# Mutations in a nanobody against an EthD domain-containing protein

The target was an EthD domain-containing protein from Actinomycetes.

Target sequence: MHDLYVLYNQPQDRESFDRHYTSKHIPLVRQLPLLQDFTWGKVAADAPDAHYLVARLTYASKADADNSLASVAGRASVQDLENFAQAGATVLNVPRERQE

Starting nanobody, numbered sequentially along the chain: EVQLVESGGGLVQPGGSLRLSCAASGFSFNTPASIGWVRRAPGKGEELVAYIHPLFSVTDYADSVKGRFTISADISKNTAYLQMNSLRVEDTAVYYCAKLRPGDIGSADHWGQGTLVTVSS

Here is the predicted structure of the unmutated complex.
Amino acid sequence: MHDLYVLYNQPQDRESFDRHYTSKHIPLVRQLPLLQDFTWGKVAADAPDAHYLVARLTYASKADADNSLASVAGRASVQDLENFAQAGATVLNVPRERQE
Amino acid sequence: EVQLVESGGGLVQPGGSLRLSCAASGFSFNTPASIGWVRRAPGKGEELVAYIHPLFSVTDYADSVKGRFTISADISKNTAYLQMNSLRVEDTAVYYCAKLRPGDIGSADHWGQGTLVTVSS
């Protein structure tokens, strides 16, 4: 399993961020090929430098994540960040470990 | 003010390699942005040869350069690169780094000065 984390920085306009993320971005993410799971949540921290929202996209492998992002739907999802994530983000590729 | 500064052009023989650099300032590769390499040959129009979204390392290439050119980015240096291998005479052009608008690869809003690549025997 491979997780792609997107850690969004605090936006200048939280209401605008939330509207776009929910109404436009999430539908684009749900069209990604090979995606096995998609969850997100607002960070509960009170610190001024805390991330605002964390998304986790789960794939079977790093190769599947790469192929998903290279697709037409993948490029559309990535380009859409320019519409709401102007404050920046960090992208982490995490090969998932689990206790068996 | 967004600035893009290209370097790495020069004269090379067919089959050779060059690496172009594009140092960006006025915006950060930690924010959503697309960077493209556009070339202009004498008597020809502009061709977008490669593009990258640095946050996700999402790339695309013109068919004319696929398998020979590789675009990359170093977020910590705020610099994009174009590795050009197996160069051909028809790759001779001025190469420009450009900041592209979201959803419109052909809509560059900031350009560098260009760097000349000459492929000749």
């Amino acid at each position: 399993m491979h997780d792609l984390y997107v850690l969004y920085n605090q936006p200048q306009d939280r209401e605008s961020f939330d509207r776009h993320y929910t109404s436009k971005h999430i539908p684009l993410v749900r069209q990604l090929p090979l995606l096995q799971d998609f969850t997100w949540g607002k960070v509960a921290a009170d610190a001024p430098d805390a991330h605002y929202l964390v998304a986790r996209l789960t794939y079977a492998s790093k190769a599947d994540a790469d192929n998903s992002l290279a697709s037409v739907a993948g490029r559309a999802s990535v380009q859409d960040l320019e519409n709401f994530a102007q404050a920046g983000a960090t992208v982490l590729n995490v090969p998932r470990e689990r206790q068996e | 003010e967004v600035q893009l500064v290209e370097s790495g052009g020069g004269l090379v023989q067919p089959g050779g390699s060059l690496r172009l650099s594009c140092a960006a300032s006025g915006f950060s590769f930690n924010t959503p942005a697309s960077i493209g390499w556009v070339r202009r040959a004498p008597g020809k129009g502009e061709e977008l040869v490669a593009y990258i979204h640095p946050l996700f390392s999402v790339t695309d290439y013109a068919d004319s350069v696929k398998g020979r050119f590789t675009i990359s980015a170093d977020i910590s240096k705020n610099t994009a690169y174009l590795q050009m291998n197996s160069l051909r005479v028809e790759d001779t052009a001025v190469y420009y780094c450009a900041k592209l608008r979201p959803g419109d690869i052909g809509s560059a809003d900031h350009w560098g000065q260009g760097t000349l690549v000459t492929v000749s025997s």

All structures and changes in binding described here were computed predictions, not laboratory measurements.

Candidate 1. N30A shortened a side chain in the binder's CDR1, where Asn30 made a backbone-to-backbone hydrogen bond with Ala89, in a strand of the target. The mutation raised predicted binding, and this candidate became the incumbent, the design on which further mutations were made. Ala30 kept the hydrogen bond, which needs no particular side chain. The unchanged contact did not explain the gain, though alanine may have suited the loop's conformation better.

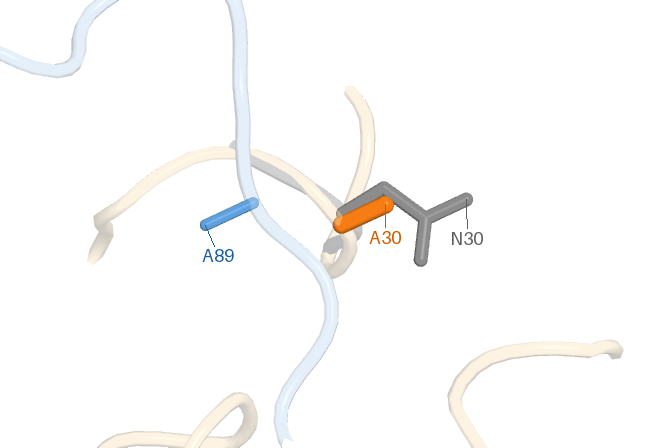
N30A beside target Ala89, with the old side chain in gray, the new one in orange and the target in blue. Only one of the repeated predictions is pictured each time, with dashes for its possible hydrogen bonds; the text goes by what most predictions agree on, which may be fewer bonds.

Candidate 2. P32I replaced a CDR1 proline that lay against the target's helical Leu81 and Glu82 and against Ala85 in the following loop. The predicted affinity came out far behind the incumbent's, and the mutation was dropped. The complex could not be modelled reliably, so the contacts of Ile32 were unknown. Isoleucine is nonpolar too, but it probably reproduced neither the compact shape of the ring nor its restraint on the backbone.

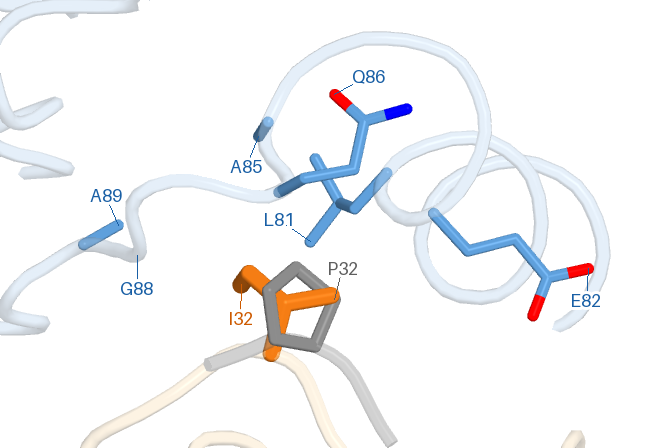
P32I with target Leu81, Glu82, Ala85 and their neighbours.

Candidate 3. Y51H/P102G changed two binder loops at once. Tyr51 in CDR2 had grazed target Gln79, while Pro102 in CDR3 had rested on target Glu82. With both mutations, affinity was expected to increase, and the pair joined N30A in the new incumbent. His51 only brushed target Arg75, and Gly102 lightly touched Gln79 and Glu82, but the binder's Arg101 now settled against Glu82. Glycine may have freed CDR3 to sit more comfortably along the helix, although the gain could not be assigned to either mutation alone.

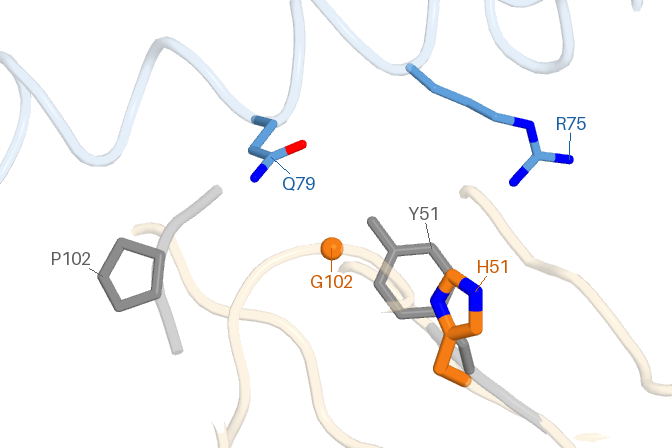
Y51H/P102G near target Arg75 and Gln79, with the old binder superposed on the new pose.

Candidate 4. P32L/V58W enlarged both Pro32, on the target's Leu81, Glu82 and Ala85, and CDR2's Val58, which in the incumbent leaned on target Arg75. The modelled interaction lost a great deal of strength, and neither mutation was kept. No trustworthy binding geometry emerged. Loss of the proline ring, the bulk of the indole, or both could have been responsible.

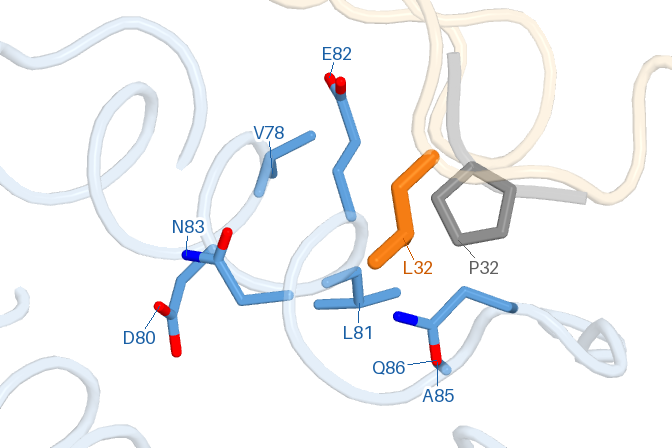
P32L near target Leu81, Glu82 and Ala85, with the variant superposed on the earlier design's pose.

Candidate 5. P32A/R101I trimmed the proline lying on target Leu81, Glu82 and Ala85 and removed the positive charge of Arg101, which also met Glu82. Predicted binding deteriorated sharply, so the incumbent stayed. Ala32 and Ile101 each made only glancing contact with Glu82, and position 32 no longer reached Leu81 or Ala85. Both loops seemed to have loosened their hold on the end of the target helix, though their shares in the loss could not be separated.

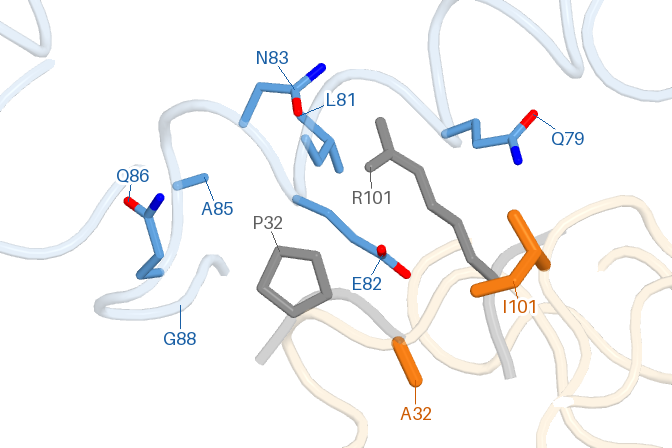
P32A/R101I with target residues including Gln79, Leu81, Glu82 and Ala85.

Candidate 6. R101K exchanged the binder arginine lying against target Glu82 for another long, basic residue. Relative to the incumbent, computed affinity was neither clearly raised nor lowered, and Arg101 was retained. Lys101 merely skimmed target Gln79 and Glu82. Close packing by the arginine therefore seemed dispensable, perhaps because a positive charge near the glutamate served about as well, or because this position contributed little.

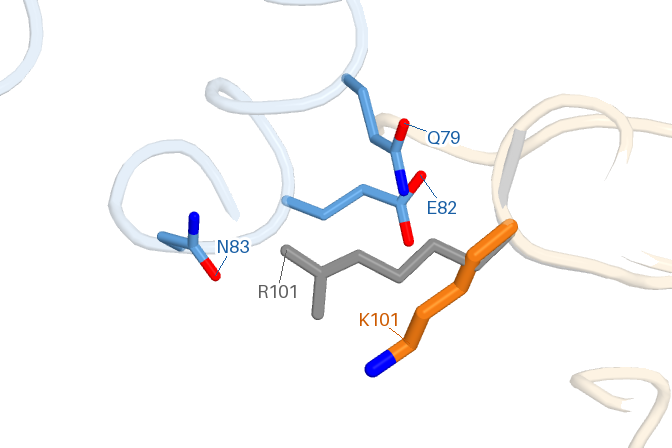
R101K with target Gln79, Glu82 and Asn83.

Candidate 7. P32Y put an aromatic side chain where the binder's proline met target Leu81, Glu82 and Ala85. Here the mutation greatly lowered predicted binding and was discarded. The nanobody's placement was too uncertain for contacts to be read. A tyrosine ring projects well away from the main chain, whereas proline's closes back onto it, so both the local fit and the shape of CDR1 may have suffered.

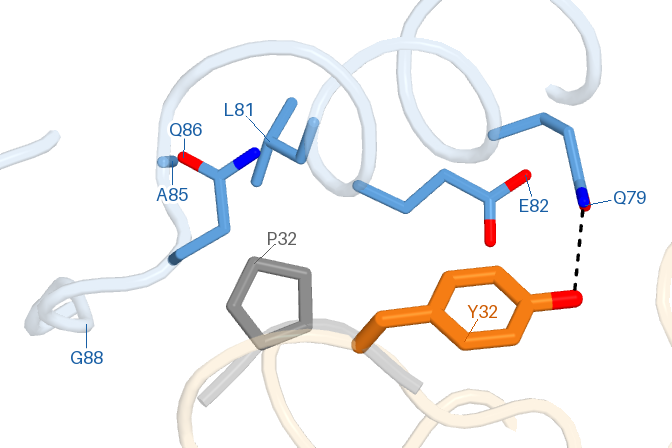
P32Y among target Gln79, Leu81, Glu82, Ala85, Gln86 and Gly88.

Candidate 8. P32I was tried again, now with His51 and Gly102 in place and with Pro32 still seated on target Leu81, Glu82 and Ala85. Set against the incumbent, its predicted affinity fell far short, and it was not kept. Once more there was no dependable model of the complex. The changes in CDR2 and CDR3 had apparently done nothing to make isoleucine acceptable in CDR1.

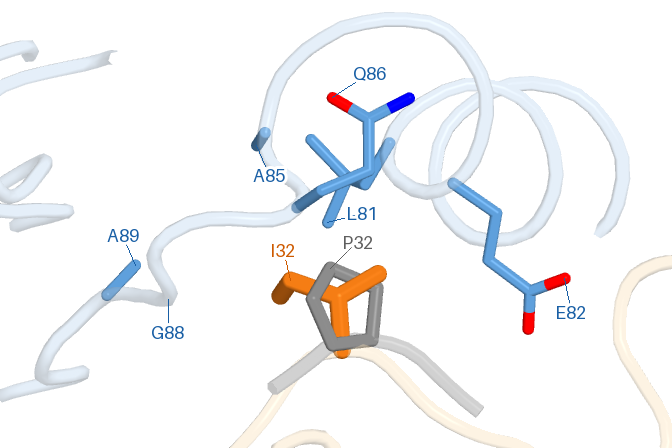
P32I with target Leu81, Glu82, Ala85, Gln86, Gly88 and Ala89.

Candidate 9. P32W placed the largest side chain at the binder position facing target Leu81, Glu82 and Ala85. With tryptophan there, affinity was predicted to decrease steeply, and the incumbent stood. The bound arrangement was left unresolved. Extra hydrophobic surface helps only if it can be buried without disturbing its surroundings, and here it presumably could not make up for the small, rigid proline.

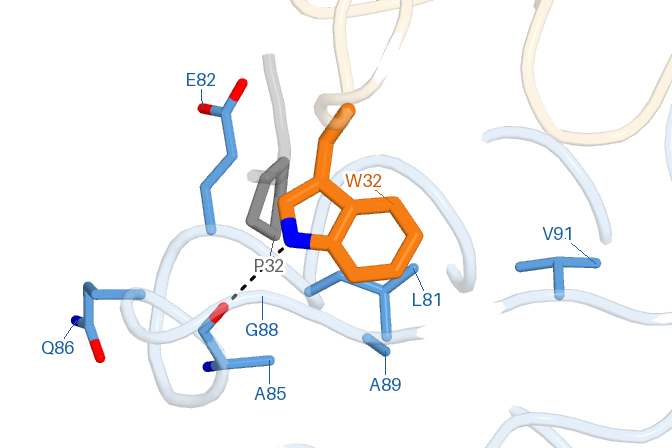
P32W with target residues including Leu81, Glu82, Ala85 and Val91.

Candidate 10. P32I/L55M combined isoleucine at the proline's contact with target Leu81, Glu82 and Ala85 with a change to CDR2's Leu55, which rested on target Ala89. The computed interaction was much weaker than the incumbent's, and the pair was set aside. Neither new side chain could be located with confidence. Since P32I alone had been enough for a large loss, the result said little about methionine at position 55.

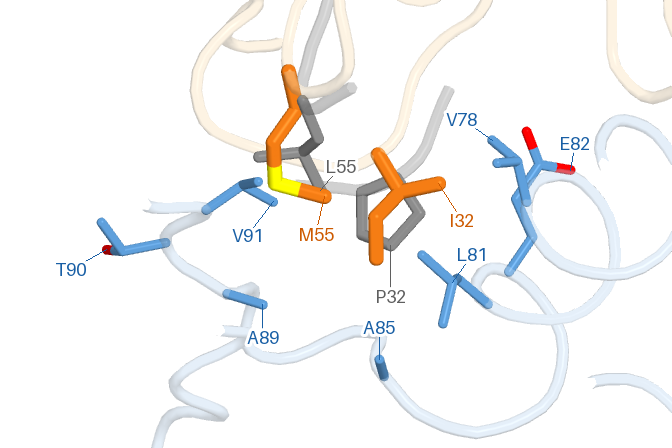
P32I/L55M with target residues including Leu81, Glu82, Ala85, Ala89 and Val91.

Candidate 11. P32L, this time alone, replaced the binder ring that touched target Leu81, Glu82 and Ala85. Modelled binding worsened severely, and proline stayed. No convincing complex was obtained. Leucine could thus do the damage without V58W, and because it lacks isoleucine's branch at the beta carbon, that branch was unlikely to be the whole problem. The missing proline was the simpler explanation.

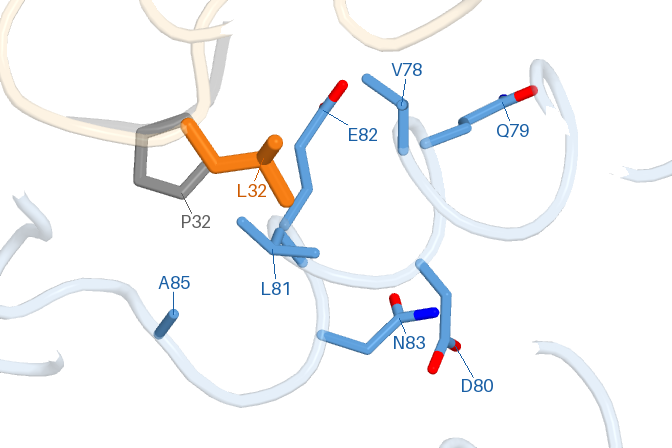
P32L beside target Val78 to Asn83 and Ala85, with the variant overlaid on the earlier design's pose.

Candidate 12. P32A on its own left just a methyl group where the binder's proline had met target Leu81, Glu82 and Ala85. Relative to the incumbent, predicted affinity was greatly lowered, and the mutation was rejected. Ala32 held on to Leu81 only, and over in CDR2 both Val58's contact and Thr59's backbone hydrogen bond with target Arg75 disappeared. Crowding could hardly explain a loss with so small a residue. More likely, proline's fit and stiffness helped to seat the whole nanobody, so that its removal was felt in another loop.

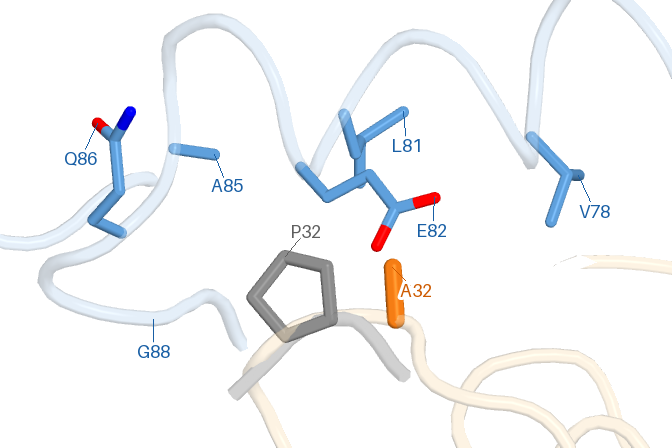
P32A with target Val78, Leu81, Glu82, Ala85, Gln86 and Gly88.

Candidate 13. P32N/R101M brought a polar amide to the proline's site on target Leu81, Glu82 and Ala85, and a neutral chain to Arg101's place against Glu82. Together they cut predicted binding heavily, and neither was carried forward. The model gave no reliable view of the interface. Given the single mutations at position 32, losing proline was the likely cause, but a cost from losing the charge could not be excluded.

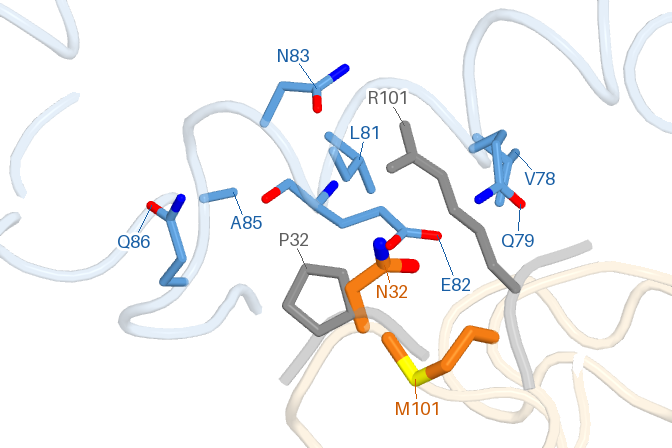
P32N/R101M with target residues including Gln79, Leu81, Glu82, Asn83 and Ala85.

Candidate 14. R101P/G102P put consecutive prolines into CDR3, where Arg101 lay against target Glu82 and Gly102 just reached Gln79 and Glu82. The variant's computed affinity came out behind, leaving the incumbent in place. Pro101 made marginal contact with Gln79 and Glu82, while Pro102 regained its original seat on Glu82. Restoring that contact was evidently not enough. A stiffer loop, the loss of a basic side chain near the glutamate, or both may have outweighed it.

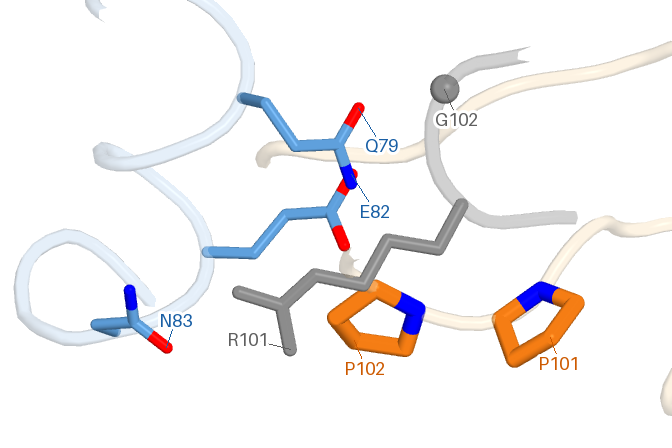
R101P/G102P with target Gln79, Glu82 and Asn83.

Candidate 15. F56Y added a hydroxyl to CDR2's Phe56, which sat among target Leu4, Val6 and Val91 from the strands and Leu69, Val78 and Leu81 from the helices. With this change, affinity was expected to decrease, and phenylalanine was kept. Tyr56 stayed in the same pocket but lost contact with Leu4. These aliphatic side chains offer a hydroxyl no hydrogen-bonding partner, so burying it probably carried a cost and may have shifted the ring.

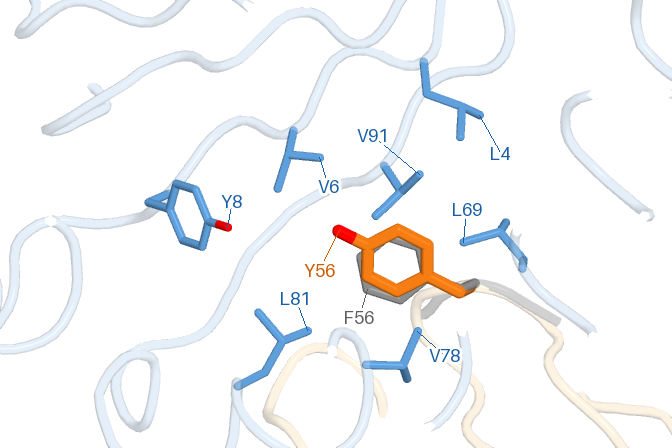
F56Y among target Leu4, Val6, Tyr8, Leu69, Val78, Leu81 and Val91.

Candidate 16. T31S/P32R altered adjacent CDR1 residues. Thr31 had lightly touched the target loop of Gln86, Ala87 and Gly88, and Pro32 had lain on Leu81, Glu82 and Ala85. The predicted interaction lost much of the incumbent's strength, and both mutations were dropped. The binder could not be placed with any certainty. Arginine might in principle pair with target Glu82, but any such benefit was probably small beside the loss of proline. The effect of serine remained unknown.

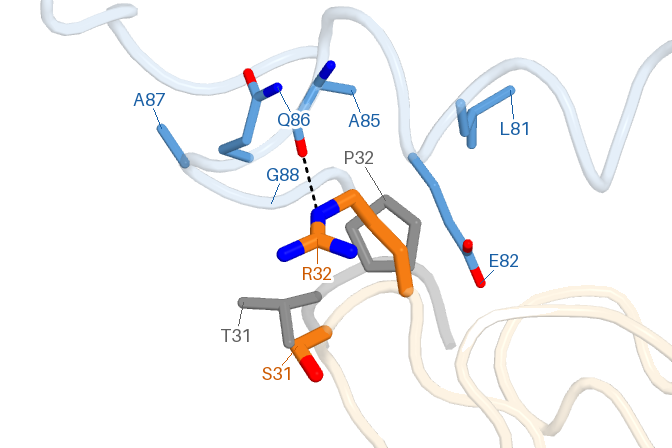
T31S/P32R with target Leu81, Glu82 and Ala85 to Gly88.

Candidate 17. L55K put a charge on the CDR2 position that rested against target Ala89. Computed binding deteriorated drastically, and Leu55 remained. There was no credible pose from which to read the lysine's contacts. Leucine had covered a nonpolar spot on the target strand, beside the pocket holding the binder's Phe56, and an ammonium group there would probably have had to shed water with little in return.

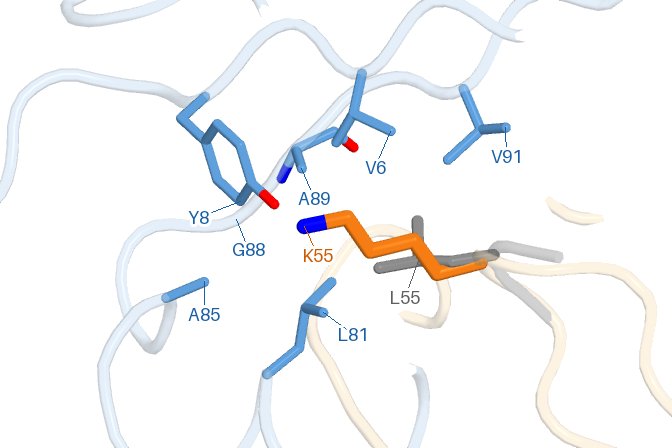
L55K near target Val6, Tyr8, Ala89 and Val91, with the variant superposed on the earlier design's pose.

Candidate 18. V58L lengthened the CDR2 valine whose only partner in the incumbent was target Arg75. Predicted affinity was raised, and this candidate became the incumbent. Leu58 kept Arg75 and also reached target Leu69, Ala70 and Val78. The longer side chain probably covered this helical surface more fully, and since Leu69 and Val78 also flanked the binder's Phe56, it may have extended the same hydrophobic cluster.

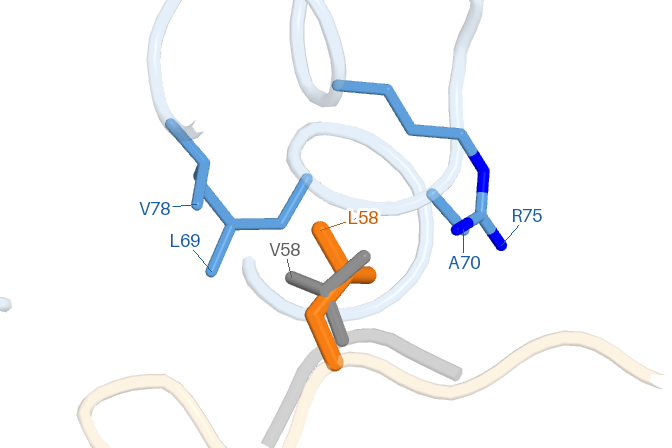
V58L with target Leu69, Ala70, Arg75 and Val78.

Candidate 19. T31D/T59E made two binder threonines acidic. In the incumbent, Thr31 sat against target Gly88, and Thr59 made a backbone hydrogen bond to target Arg75. Here the mutations lowered predicted binding by a wide margin and were not kept. The complex was too poorly defined to show why. Aspartate may have been hard to accommodate against the target loop, and a backbone bond has no need of a glutamate side chain, but neither mutation was tested alone.

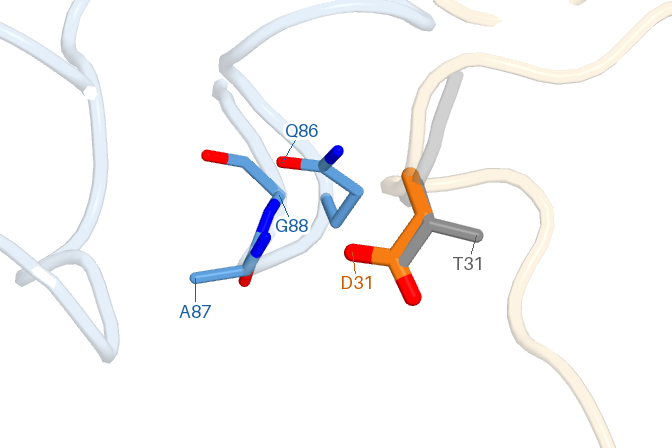
T31D beside target Gln86, Ala87 and Gly88, with the variant overlaid on the earlier design's pose.

The best design overall was candidate 18, carrying N30A/Y51H/V58L/P102G. Its predicted binding was far better than that of the starting nanobody, and its interface was modelled with confidence.

Final sequence: EVQLVESGGGLVQPGGSLRLSCAASGFSFATPASIGWVRRAPGKGEELVAHIHPLFSLTDYADSVKGRFTISADISKNTAYLQMNSLRVEDTAVYYCAKLRGGDIGSADHWGQGTLVTVSS

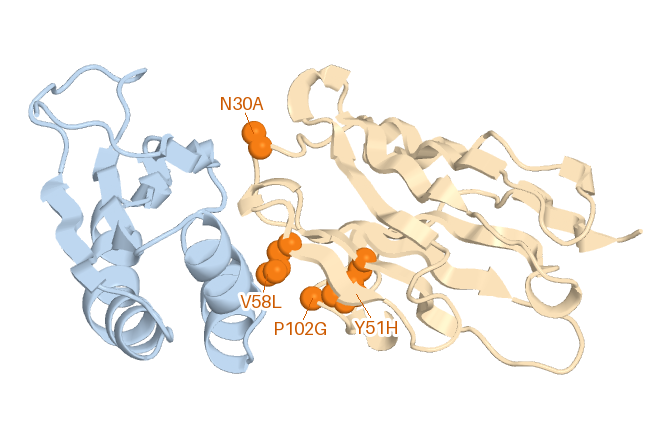
The whole final complex, with the target in pale blue, the binder in pale orange and the side chains that differ from the start as orange spheres.

Against this target, the predictions favored a closely fitted, mainly nonpolar interface carried by CDR1 and CDR2. In CDR2 that meant phenylalanine at 56, in the pocket between the target's strands and helices, flanked by leucine at 55 on Ala89 and leucine at 58 across Leu69, Ala70, Arg75 and Val78. In CDR1 it meant proline at 32 against target Leu81, Glu82 and Ala85, and alanine in preference to asparagine at 30, where the backbone bonded to Ala89.

Around that core, the binder's Thr31 met target Gly88, His53 met Val78, and Asp60 and the backbone of Thr59 engaged Arg75, though none of these binder positions was varied alone. The binder's Arg101 formed a salt bridge with target Glu82 in the final model, and lysine had served about equally well in the preceding incumbent. His51 and Gly102 were favored as a pair.

The predictions argued most consistently against replacing Pro32, whether with a smaller, larger or more polar residue. They also disfavored lysine at 55, a hydroxyl on the ring at 56, paired prolines at 101 and 102, and the combination of acidic residues at 31 and 59.